User: The target is the pilus assembly protein PilZ from Methylobacterium: MRENRRGVFRKNAFTFGAVLLDGGEVSCLVWDATEVGAQIEVDGDHVVPDRFPLRVSAGAEPRAAAVAWRRSRRIGIAFEG

The starting antibody Fv is: VH: EVQLVESGGGLVQPGGSLRLSCAASEFTFSSSIMSWVRQAPGKGLEWVSVIKFDGSIYYADSVKGRFTISRDNSKNTLYLQMNSLRAEDTGVYYCARRRGGYFDYWGQGTLVTVSS VL: DIQMTQSPSSLSASVGDRVTITCQASQDIRDILNWYQQKPGKAPKLLIFDADILETGVPSRFSASGSGTDFTFTISSLQPEDIATYYCHQGLYLPLTFGQGTRLEIK

The predicted pose of the binder on its target:
Amino acid sequence: MRENRRGVFRKNAFTFGAVLLDGGEVSCLVWDATEVGAQIEVDGDHVVPDRFPLRVSAGAEPRAAAVAWRRSRRIGIAFEG
Amino acid sequence: EVQLVESGGGLVQPGGSLRLSCAASEFTFSSSIMSWVRQAPGKGLEWVSVIKFDGSIYYADSVKGRFTISRDNSKNTLYLQMNSLRAEDTGVYYCARRRGGYFDYWGQGTLVTVSS
Amino acid sequence: DIQMTQSPSSLSASVGDRVTITCQASQDIRDILNWYQQKPGKAPKLLIFDADILETGVPSRFSASGSGTDFTFTISSLQPEDIATYYCHQGLYLPLTFGQGTRLEIK
Repeated sequence: MRENRRGVFRKNAFTFGAVLLDGGEVSCLVWDATEVGAQIEVDGDHVVPDRFPLRVSAGAEPRAAAVAWRRSRRIGIAFEG
Repeated sequence: EVQLVESGGGLVQPGGSLRLSCAASEFTFSSSIMSWVRQAPGKGLEWVSVIKFDGSIYYADSVKGRFTISRDNSKNTLYLQMNSLRAEDTGVYYCARRRGGYFDYWGQGTLVTVSS
Repeated sequence: DIQMTQSPSSLSASVGDRVTITCQASQDIRDILNWYQQKPGKAPKLLIFDADILETGVPSRFSASGSGTDFTFTISSLQPEDIATYYCHQGLYLPLTFGQGTRLEIK
């Protein structure tokens, strides 16, 4: 860790988001979010359906998302509508 | 398929300026996260700067205040304006596309030499 | 900044050998660790992202593993075309940082 003269903290390359499922919210890391899509990484072994509301950051309105691809813990999504 | 082609490198004296360009094709440039990564001769890779699709910009401490990253989405072109160049800025400058936390496509690089 | 330390800095091996390269992060980076191959005079090429996921078109002899701070990259049976320098790279925290590289040569 570099010398901390002003309380500087690490800056995330992602945002914290959530997958909204019937059983509640599942935390995820959100990468590359645009008006048309994003990549997410879902925490743990949660089963993520092919369609779900996604909140891309704290305070954001959930948006309908459809899975475009899955690769291990990463899921590419496209926003619907 | 994705192509990134850098240009604008050359020989410049310390204190001088150069502007690098990176022409992008075969992907939607306007929704991409683009970076410059450099490599000094015989040395490793060093991240220089990133510009996101929303205009957010970050720099490595070593170049902050001297380099300016920008993009022109109408021309599918990424730029790096380098001012107050120093000998330690010598190296090959790569244009790279970032996905998630990784660089999935890289250009061929353009050589910048800062020497008296 | 997060320091990425690779071992070894260089190695020489024979065709068909198993080659192992390690990478250590100065703090926890989860699984957001990537591996690039750079052949002489060429740009880096992504081989593996998120610790263990092979990029499309990358031969199956390449593999990797790890999480947290300790990561491993393996070539199961070295081929002549694998002559290159290999870099690890953390993508979780800005500034994104690379290891110093491992130069691989064929005996």

Where does it sit?

Expert: It covers target strands bearing F14, W31, E41, R71 and R74, and loops including R10 to A13, D32 to T34, and S72 to R73. All structures and binding outcomes here come from computation, not measurement. Binder residues are marked heavy or light, and unmarked ones are the target's. Numbering is sequential along each chain.

User: What does light L54->R + light Y93->S do?

Expert: Computed binding goes down. The light L54 backbone hydrogen-bonds to R71, while light Y93 lies against R10 and N12. The variant cannot be placed reliably, so neither substitution can be singled out.

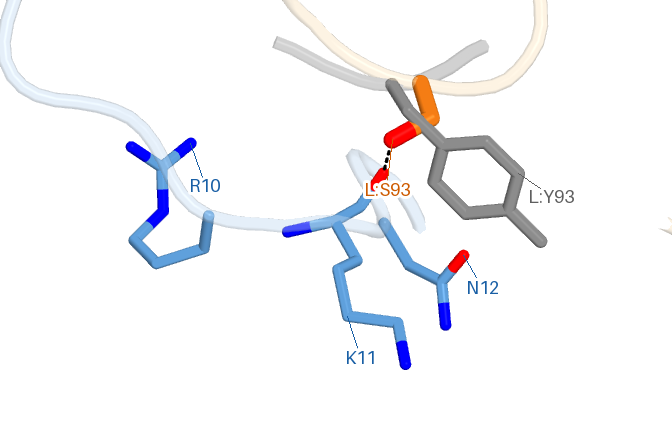
Light Y93->S near R10, K11 and N12, with the old side chain gray, the new orange and target residues blue. These views use one predicted model apiece and draw its polar contacts as dashes; the description keeps to bonds found in a majority of the models.

User: And heavy G101->P, in CDR-H3?

Expert: The modelled interface improves, making this the incumbent. Glycine only grazes W31 and R74, whereas proline packs against both. Its ring probably fills space and stiffens the loop.

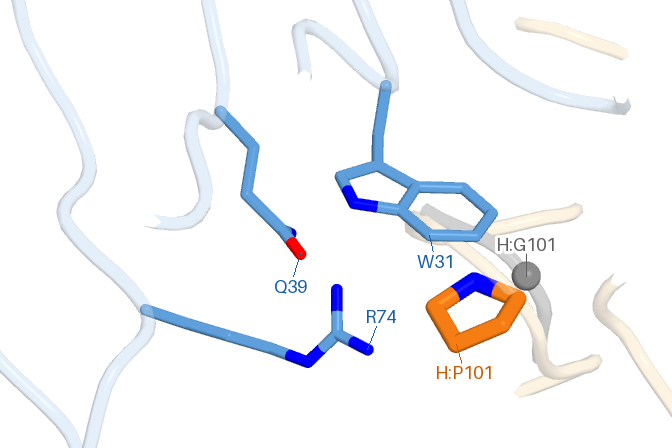
Heavy G101->P with target W31, Q39 and R74.

User: How about heavy Y58->N + light L94->Y?

Expert: A predicted gain, and both carry forward. Light Y94 keeps leucine's backbone hydrogen bond with K11 and its packing against K11 and A13, adding N12. Heavy N58 gives up only a marginal K11 contact. The broad aromatic ring may cover this target loop better, though its effect is not isolated.

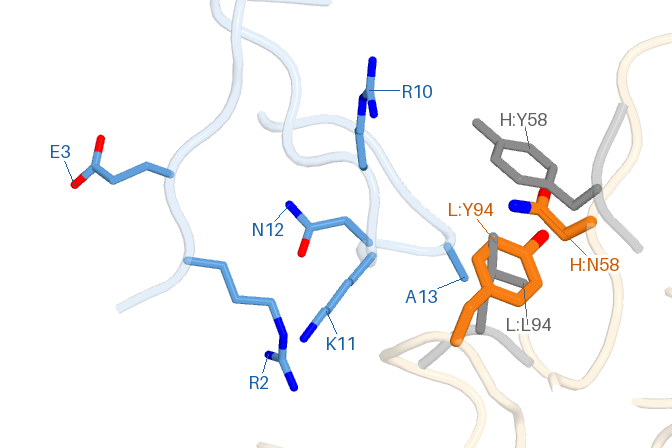
Light L94->Y and heavy Y58->N with target R10 to A13.

User: What about light D50->W, in CDR-L2?

Expert: It underperforms the incumbent in silico. Aspartate forms a salt bridge with R74. Tryptophan reaches W31, Q39, I40, E41 and R74, but the binder shifts and heavy G100 loses its hydrogen bond to D32. The new contacts apparently do not repay the lost polar ones.

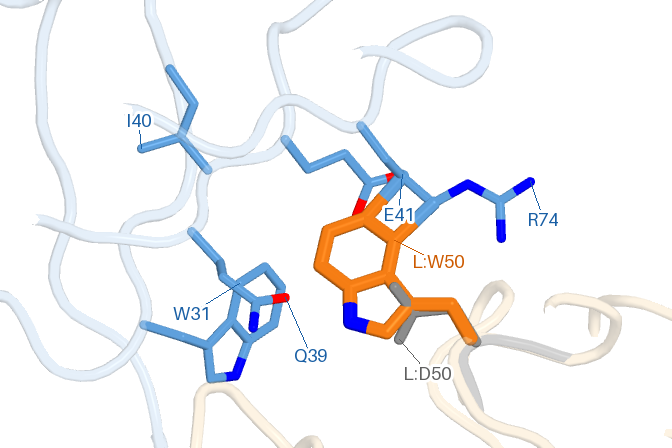
Light D50->W near target W31, Q39 and R74, with the old binder laid onto the new pose.

User: Light L92->R, in CDR-L3?

Expert: Computed binding goes down sharply. Arginine retains leucine's backbone bond with A13 and packing against F14, but loses W31. This aromatic patch likely prefers a branched hydrocarbon to a charged group.

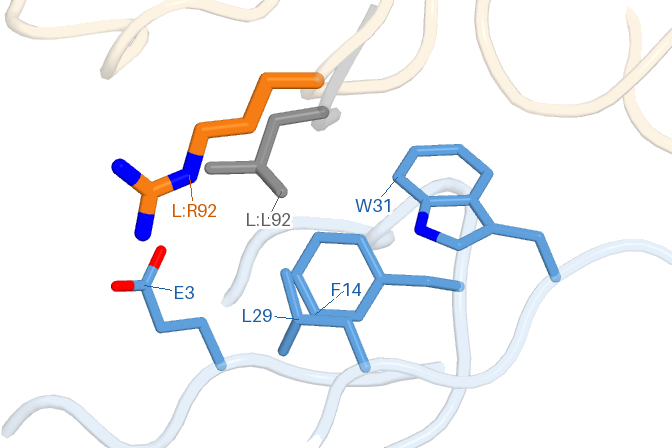
Light L92->R with target F14, L29 and W31.

User: And light L92->K?

Expert: A predicted loss. Lysine likewise keeps A13 and F14 but lets go of W31, supporting the same inference.

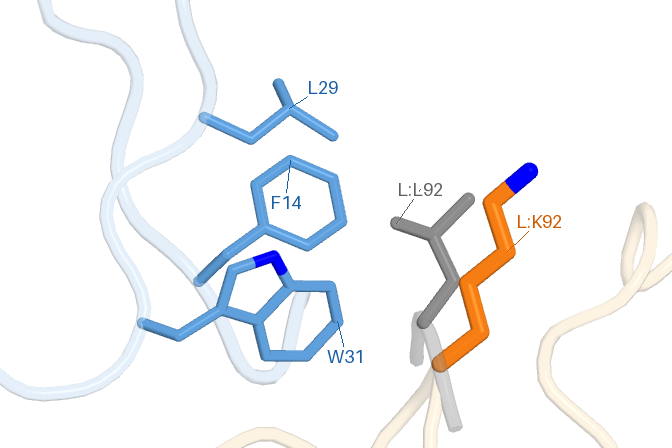
Light L92->K with target F14, L29 and W31.

User: What happens with heavy R98->Q + light D31->G?

Expert: This variant outperforms the incumbent in silico and replaces it. Heavy R98 only brushes the target, while light D31 pairs with R73 but sits near the negative E41. Neither replacement makes a lasting contact, and light I32 now packs against E41. Relief of charge repulsion may contribute, but the two substitutions are not separated.

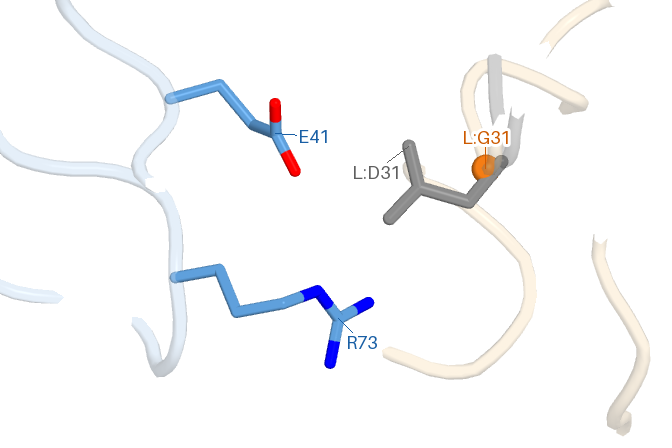
Light D31->G with target E41 and R73.

User: Light R30->Q, in CDR-L1?

Expert: It is predicted to weaken binding greatly. Arginine rests against L29, and with glutamine no dependable binding arrangement emerges. That contact alone hardly explains so large an effect.

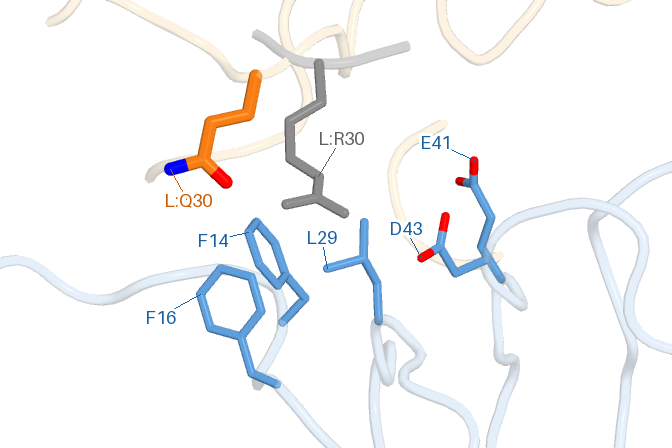
Light R30->Q with target L29, E41 and D43.

User: Heavy Y102->G + light R30->S?

Expert: The modelled interface deteriorates severely, leaving the binder's position uncertain. The variant removes the arginine beside L29 and a tyrosine that skims R74. Given the glutamine result, losing light R30 could be enough.

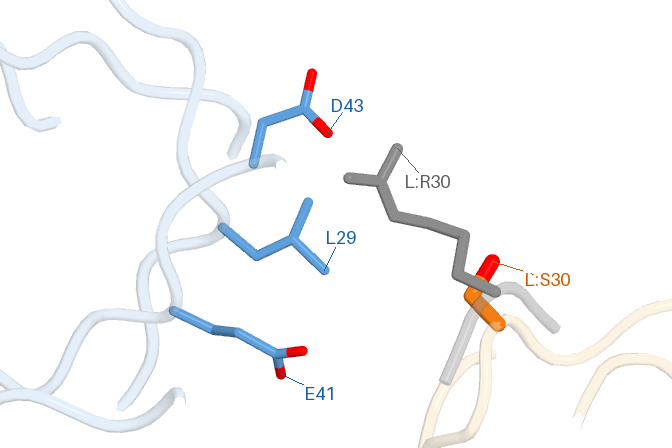
Light R30->S with target L29, E41 and D43.

User: How does heavy N58->Q + light G91->I fare?

Expert: It brings a large predicted loss. Either amide at heavy 58 scarcely reaches K11, while light I91 packs against W31, which glycine only grazes. The contacts do not explain the result, though isoleucine might crowd or strain CDR-L3.

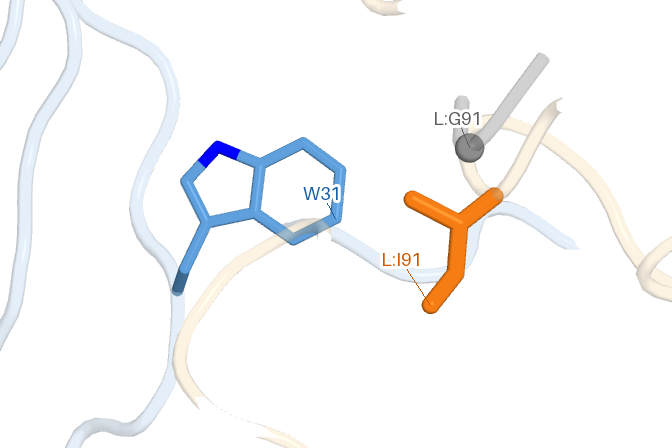
Light G91->I with target W31.

User: Light R30->K + light I53->Y?

Expert: Computed binding goes down. Light K30 leaves L29 and only brushes R73, while light Y53 keeps isoleucine's contacts with R71 and S72. Hydrogen bonds appear elsewhere, but light I32 loses W31 and E41, and light D52 loses its R73 salt bridge. Those losses plausibly dominate, whichever substitution causes them.

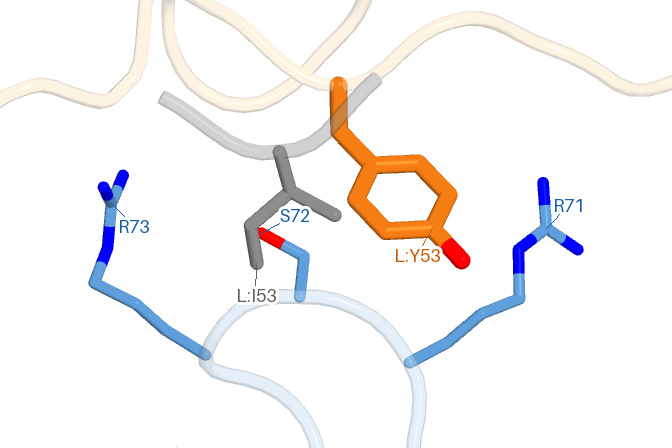
Light I53->Y with target R71, S72 and R73.

User: And heavy P101->Y + light Y93->M?

Expert: The pair underperforms badly in silico. It replaces the proline against W31 and R74 and the aromatic ring against R10 and N12. No trustworthy placement shows what the new side chains do.

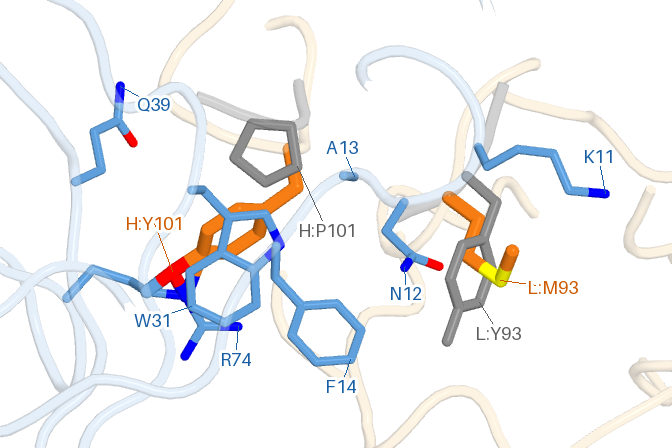
Heavy P101->Y and light Y93->M with target N12, W31 and R74.

User: What of heavy G100->Q + heavy Y102->D?

Expert: A steep predicted loss, with no settled binding mode. In the incumbent, the heavy G100 backbone hydrogen-bonds to D32 and heavy Y102 lightly meets R74. That bond may need a loop shape that glycine permits, although either substitution could be responsible.

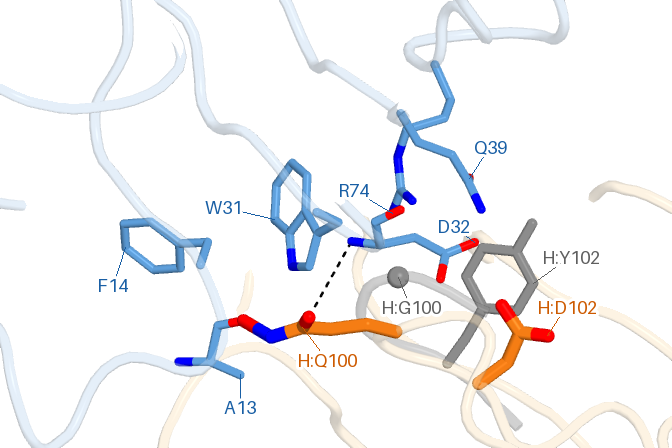
Heavy G100->Q and heavy Y102->D with target W31, D32 and R74.

User: Light F49->W, in the framework?

Expert: The modelled interface deteriorates markedly. Tryptophan keeps phenylalanine's R71 contact and adds R74, but light D50 and light D52 lose their bonds to R73, and light D50 ends up near the like-charged E41. The larger ring seems to disturb the neighbouring polar network.

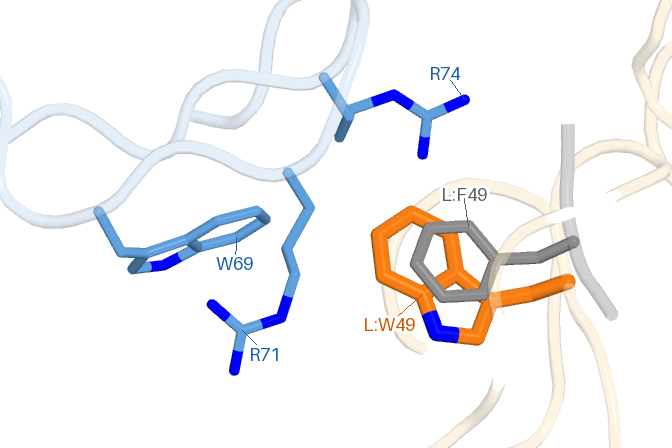
Light F49->W with target W69, R71 and R74.

User: Light R30->K + light D50->P?

Expert: Computed binding goes far down, and the complex is too uncertain to read. Light R30 normally meets L29, while light D50 bonds to R73 and R74. Proline cannot form the R74 salt bridge and may distort the backbone, but its share of the loss is unknown.

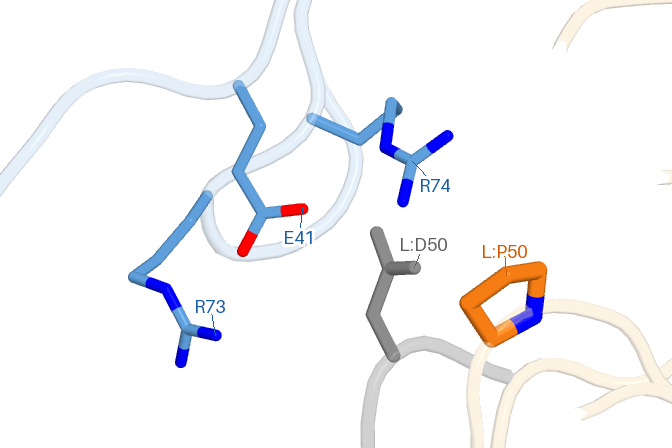
Light D50->P with target E41, R73 and R74.

User: How about light R30->Q + light G91->T?

Expert: This is predicted to weaken binding substantially, with no reliable placement. It replaces the arginine against L29 and the glycine near A13 and W31. Light R30->Q alone already gives a large predicted loss, so little can be inferred about threonine.

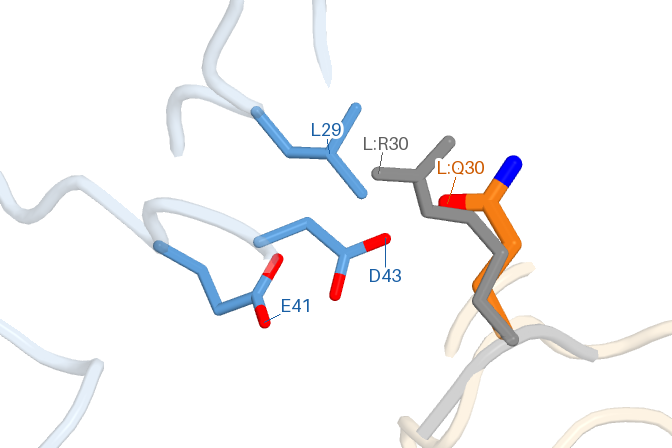
Light R30->Q near target L29, E41 and D43, with the variant laid onto the earlier design's pose.

User: Heavy I33->L + heavy P101->L?

Expert: A large predicted loss. Heavy I33 sits against D32 and heavy P101 against W31 and R74, whereas the leucines' contacts cannot be assigned. Both positions stay nonpolar, suggesting that shape matters at one or both.

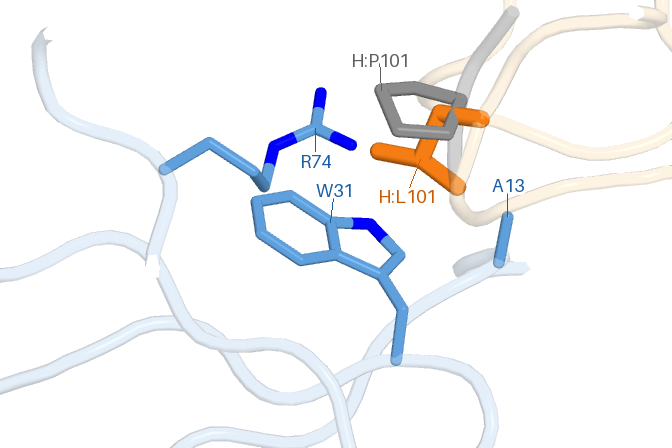
Heavy P101->L with target A13, W31 and R74.

User: Which design is best overall?

Expert: The incumbent, carrying heavy Y58->N + heavy R98->Q + heavy G101->P + light D31->G + light L94->Y. It far outperforms the start in silico, with moderate confidence in the modelled interface.

Its sequence is: VH: EVQLVESGGGLVQPGGSLRLSCAASEFTFSSSIMSWVRQAPGKGLEWVSVIKFDGSINYADSVKGRFTISRDNSKNTLYLQMNSLRAEDTGVYYCARQRGPYFDYWGQGTLVTVSS VL: DIQMTQSPSSLSASVGDRVTITCQASQDIRGILNWYQQKPGKAPKLLIFDADILETGVPSRFSASGSGTDFTFTISSLQPEDIATYYCHQGLYYPLTFGQGTRLEIK

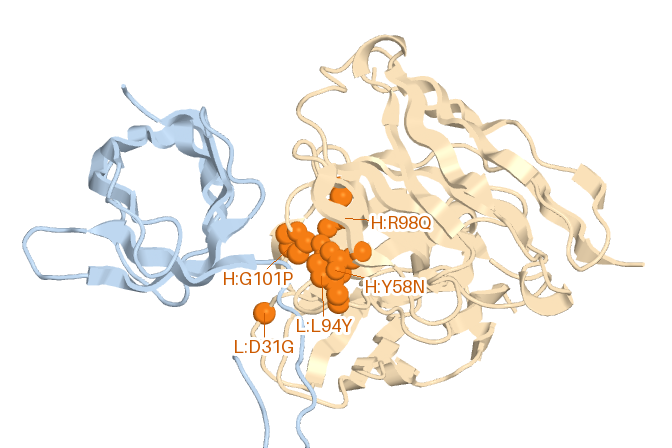
The final complex, with the target pale blue, the binder pale orange and side chains that differ from the start as orange spheres.

User: What does this target want from a binder?

Expert: The predictions favor compact nonpolar side chains around W31: heavy P101, light I32 and light L92. Along R10 to A13, they favor backbone hydrogen bonds from light L92 and light Y94, with aromatic cover from light Y93 and light Y94. The acidic light D50 and light D52 pair with R74 and R73, while light F49 and light I53 lie against R71. Heavy I33, heavy F53 and the heavy G100 backbone hold D32.

They also favor keeping arginine at light 30 and, less certainly, glycine at light 31, light 91 and heavy 100. They disfavor positive charge at light 92 and tryptophan at light 49 or light 50, where extra contact comes at the expense of existing polar bonds.